Side-chain edits in a minibinder against clam CARP-1

The target is the clam ADP-ribosylating protein CARP-1: MPAGKYLYRVLRDDEDPSKGLSARNPGATTAKVSSHVNGLKRSPYISTTASKHAAQAFYWLSVKKWAKKNKKEREDPQKTFKIVEIDKDTLIKENKSVEVIDLSDKSVRDEYLKGNKKLQNYAAKYEEVLVKGFIPANCVKEIHLAALTDTESSSEGYKENDYDVDTDDLVAGAAGMTLNKP

The starting minibinder is: QELTPEEFNFKDFLERIDPGKTDEKSVRKQVKKALRRFLGAEDFNPEEDTDFIDYVVKMLMKLLNR

All structures here, and whether each edit helps or hurts binding, are computed predictions that no experiment has checked.

What does P5K do to the starting design, where Pro5 in binder helix 1 only grazes target Thr80? The variant scores about the same, so the start remains the running best. Lys5 rests against Thr80 in a shifted pose, but the closer contact brings no evident benefit.

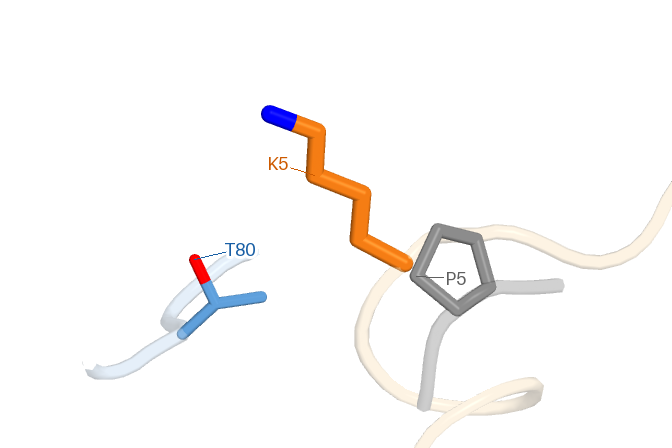
P5K beside target Thr80, with the old side chain gray, the new one orange and the target blue. Dashes in these pictures mark polar contacts in a single prediction; a bond that most other predictions lack is treated as absent in the text.

How does L39I+F52Y fare? Leu39 in binder helix 2 lies against target Ala57 and Leu61, with a backbone hydrogen bond to Lys125, while Phe52 in helix 3 meets target Trp60, Val63 and Lys64. The pair is inferior by the score and is dropped. The variant cannot be placed reliably on the target. An earlier branch point or an added hydroxyl may fit these largely nonpolar surfaces poorly, but neither edit can be blamed alone.

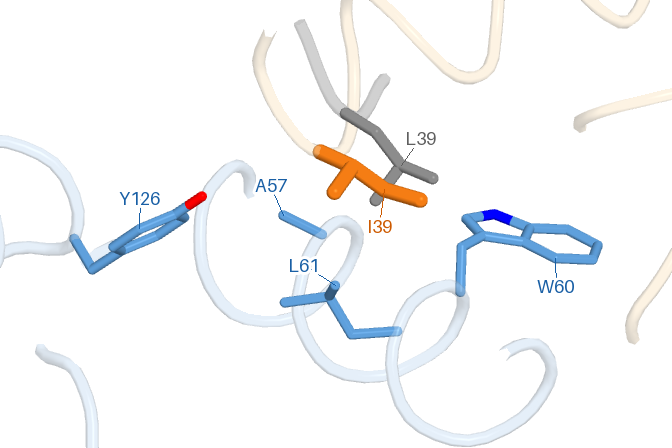
L39I with target Ala57, Trp60, Leu61 and Tyr126.

What follows from F10L, given that Phe10 in helix 1 leans on target Trp60? The calculation has no real preference, and Phe10 stays. Leu10 still meets Trp60, suggesting that this contact does not require a ring. As the pose shifts, binder Lys58 trades its hydrogen bond to the backbone of target Glu75 for contact with Pro77.

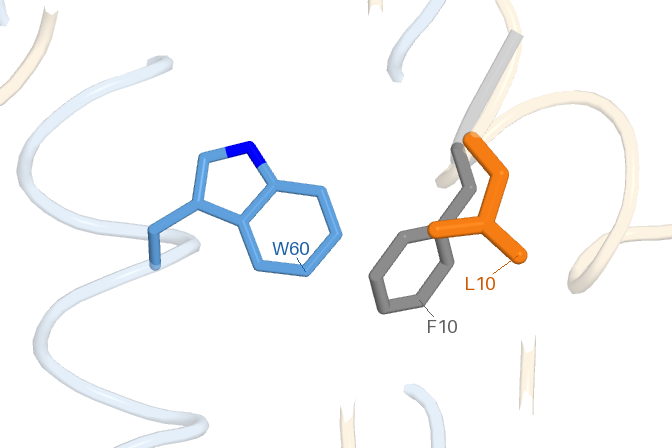
F10L beside target Trp60.

Binder loop residue Ala41 brushes target Leu170, so what does A41F change? It scores level with the running best and is not kept. The pose moves and Phe41 finds no lasting partner, so its extra nonpolar surface apparently goes unused.

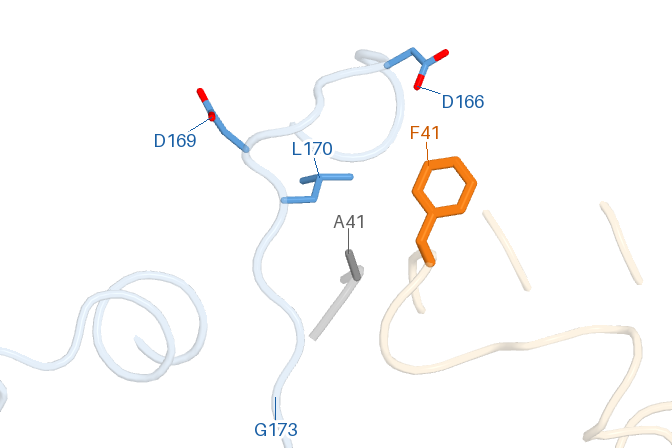
A41F with target Asp166, Asp169, Leu170 and Gly173.

What about F38L, where Phe38 in helix 2 has only glancing contact with target His53, Ala57 and Trp60? This edit is expected to enhance affinity greatly, and the variant becomes the running best. Leu38 settles against target Gln56, Ala57 and Trp60. The smaller, more flexible side chain probably fits a stretch of helix that the rigid ring cannot approach closely.

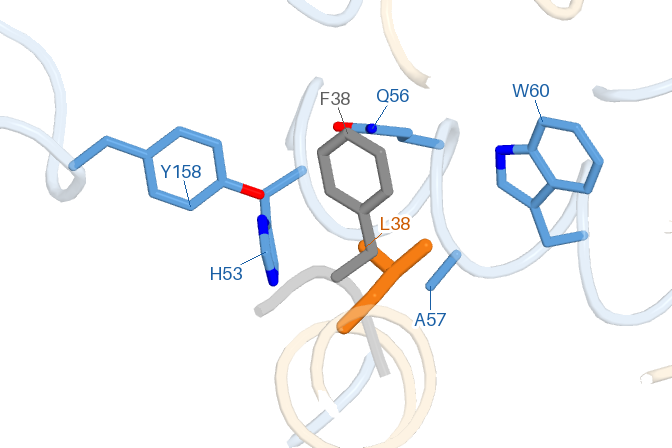
F38L with target His53, Gln56, Ala57, Trp60 and Tyr158.

How does D12Y compare, when Asp12 in helix 1 hydrogen-bonds to target Thr149? It scores above the running best and is carried forward with F38L. Tyr12 lies against target Gln56 in a shifted pose. Binder Phe10 now reaches target Gln78, binder Lys11 forms a salt bridge with target Asp150, and binder Tyr55 hydrogen-bonds to the backbone of target Lys79. These gains may outweigh the loss of links from binder Glu6 and Asn9 to target Pro77 and Tyr59, respectively.

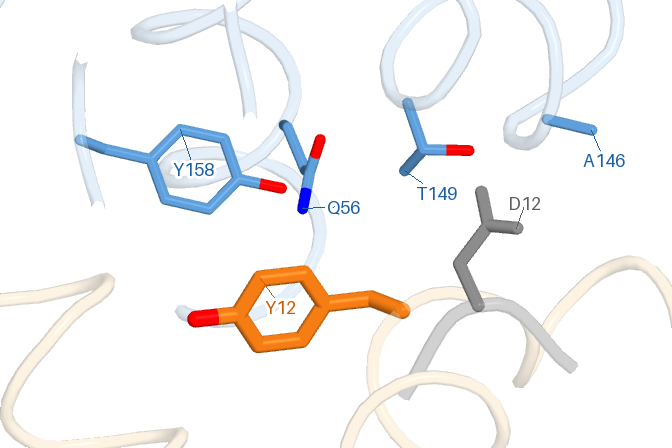
D12Y with target Gln56, Ala146, Thr149 and Tyr158.

Asn9 in binder helix 1 now hydrogen-bonds to target Gln78; what comes of N9F? The calculation disfavors it, and Asn9 stays. Phe9 touches target Tyr59, Trp60, Gln78 and Leu145, but its ring cannot supply the hydrogen bond. The pose also shifts, undoing the recently gained contacts of binder Phe10 and Tyr55, which may cost more than the new packing returns.

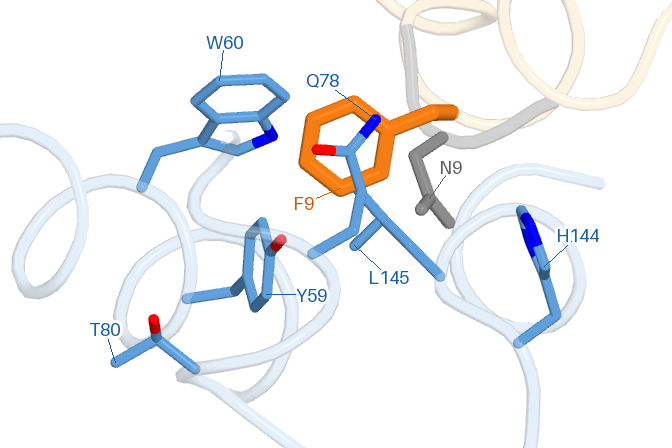
N9F with target Tyr59, Trp60, Gln78 and Leu145.

What is the effect of F52L in helix 3, where Phe52 covers target Trp60, Val63 and Lys64? The score is essentially unchanged, and Phe52 is retained. Leu52 keeps Val63 and Lys64 but loses Trp60. In the altered pose, binder Asp51 gains target Lys68 while binder Lys11 loses its salt bridge. A smaller hydrophobic group seems adequate here.

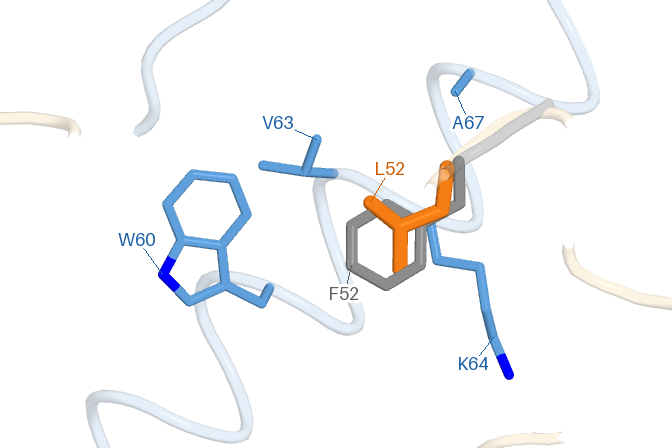
F52L with target Trp60, Val63, Lys64 and Ala67, the old binder overlaid on the new pose.

Does K29T matter, with Lys29 in helix 2 just skimming target Thr167? This step scores about even and is set aside. Thr29 has no stable target contact, as suits a peripheral position. The pose shifts and binder Leu39 and Asp43 lose their bonds to target Lys125, hinting that those bonds contribute little.

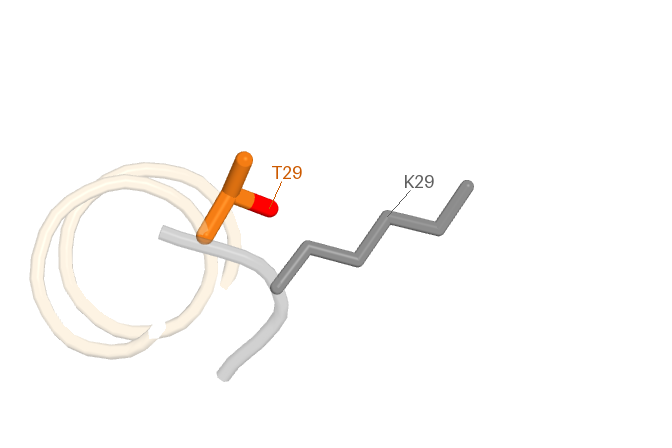
K29T, with no target residue near enough to draw.

What happens with R37K in helix 2, where Arg37 has no persistent partner on the target? Predicted affinity stays about the same, and Arg37 remains. Lys37 keeps the charge and is likewise unengaged, which probably explains the tie. Elsewhere, binder Leu39 gains a backbone hydrogen bond to target Tyr126, and binder Lys11 loses its salt bridge.

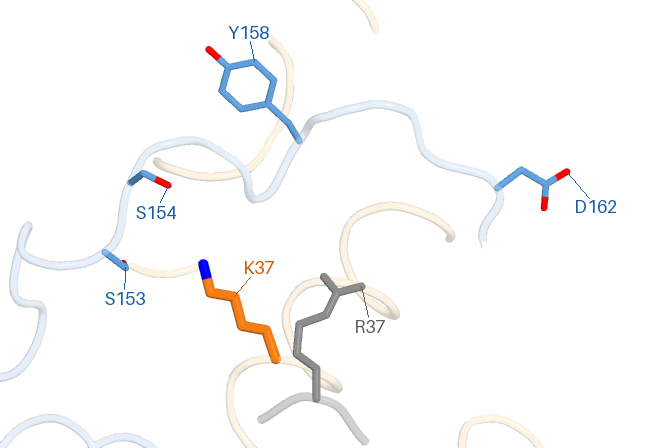
R37K with target Ser153, Ser154, Tyr158 and Asp162.

Where does Y12I+M59Y rank, given that Tyr12 rests on target Gln56 and Met59 in helix 3 lightly contacts target Gln78? It scores below the running best and is discarded. Ile12 meets target Trp60 and Thr149, while binder Tyr59 lies against target Pro77 and Gln78. The pose shifts, and the salt bridge from binder Lys11 breaks. Losing the Gln56 contact may matter, but the two edits cannot be separated.

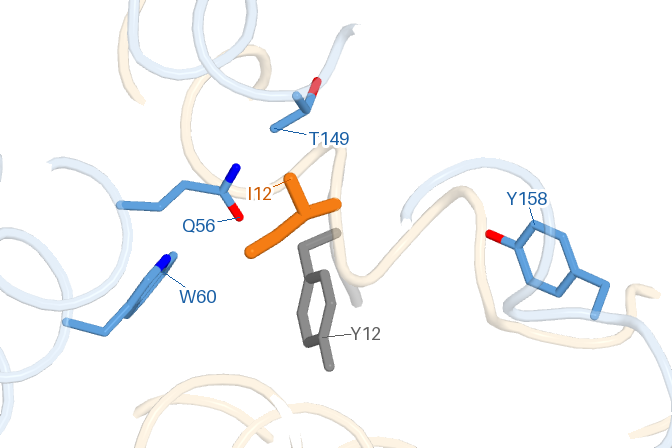
Y12I with target Gln56, Trp60, Thr149 and Tyr158.

What does F8L+D43E do? Phe8 in helix 1 grazes target His144 and Ala146. Binder loop residue Asp43 touches target Leu61, forms a salt bridge with Lys125, and hydrogen-bonds to Tyr126 and, through its backbone, Lys64. The pair is superior by the score, and both edits join the running best. Leu8 stays as marginal as Phe8, Glu43 keeps only the Leu61 and Lys64 contacts, and binder Leu39 loses its bond to target Lys125. The contacts do not explain the gain, and neither edit can take the credit alone.

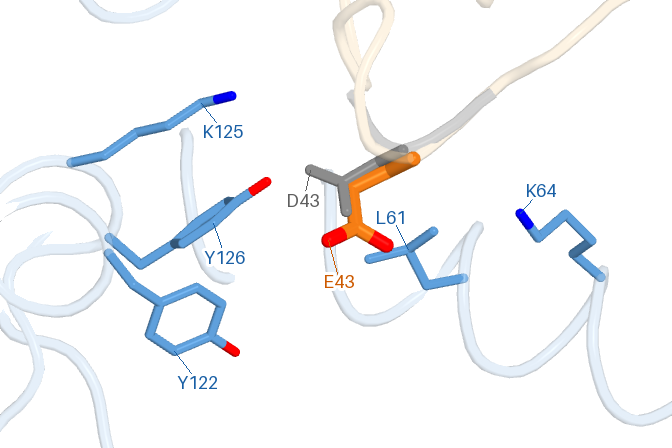
D43E with target Leu61, Lys64, Tyr122, Lys125 and Tyr126.

Lys33 in binder helix 2 scarcely reaches target Asn161 and Asp164; how does K33V fare? It is neither favored nor disfavored, so Lys33 stays. Val33 makes no sustained contact, suggesting that the lysine's fleeting interactions are worth little.

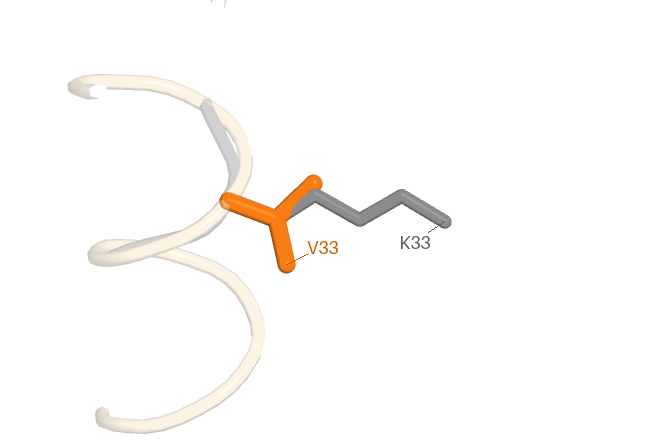
K33V, with the old binder overlaid on the new pose and no target residue near enough to draw.

What results from P5Y+E43M, when Pro5 now brushes target His144 and Glu43 contacts target Leu61 and Lys64? The pair roughly ties with the running best and is not adopted. Tyr5 presses against His144, Met43 adds target Tyr122 and Tyr126 to the existing contacts, and binder Leu8 settles on target Ala146. The extra packing yields no net predicted gain, though opposing effects of the edits could be hidden.

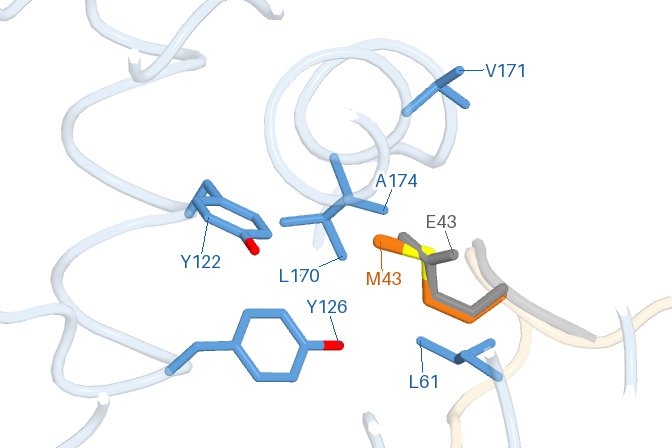
E43M with target Leu61, Tyr122, Tyr126 and Leu170, the old binder overlaid on the new pose.

How does N9Y compare, with Asn9 now hydrogen-bonded to target Gln78 and His144? It is expected to reduce affinity sharply and is rejected. Tyr9 hydrogen-bonds to target Gln56 and Trp60 and also contacts Leu145 and Thr149. However, the pose shifts, and despite some new packing elsewhere, binder Glu6 and Phe10 both lose target Gln78. As with N9F, a bulky ring seems to push helix 1 out of a more favorable arrangement.

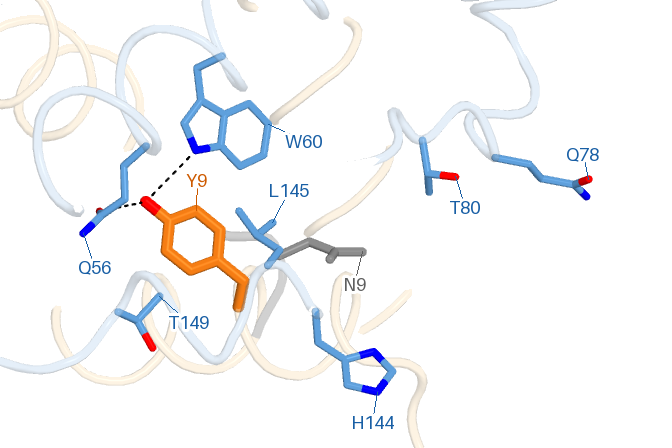
N9Y with target Gln56, Trp60, Gln78, His144, Leu145 and Thr149.

The best design overall carries F8L+D12Y+F38L+D43E, scores far above the start and has a confidently modelled interface: QELTPEELNFKYFLERIDPGKTDEKSVRKQVKKALRRLLGAEEFNPEEDTDFIDYVVKMLMKLLNR

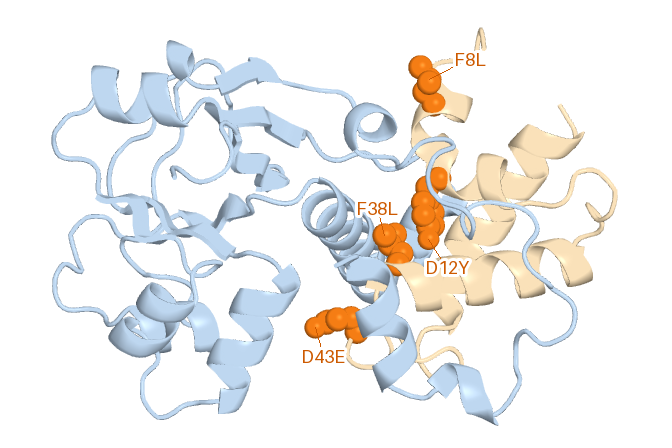
The final complex, with the target pale blue, the binder pale orange and side chains that differ from the start as orange spheres.

The predictions favor a binder that covers the target helix from Gln56 to Trp66 with hydrophobic side chains, here binder Phe10, Phe13, Leu38, Leu39, Phe52 and Tyr55. Fit appears to count more than size: leucine is much preferred to phenylalanine at binder position 38, while either serves at 10 and 52. Tyrosine is preferred to aspartate at 12, and Leu8 with Glu43 is favored as a pair. Binder Asp49, Asp51 and Lys58 complement the charges of target Lys64, Lys71, Arg74 and Glu75, although no step tests them.

The calculation favors keeping a small polar asparagine at binder position 9, near target Gln78 and His144, and avoiding aromatic rings there. It also disfavors L39I+F52Y and Y12I+M59Y, and is largely indifferent to the edits tried at the peripheral binder positions 5, 29, 33, 37 and 41.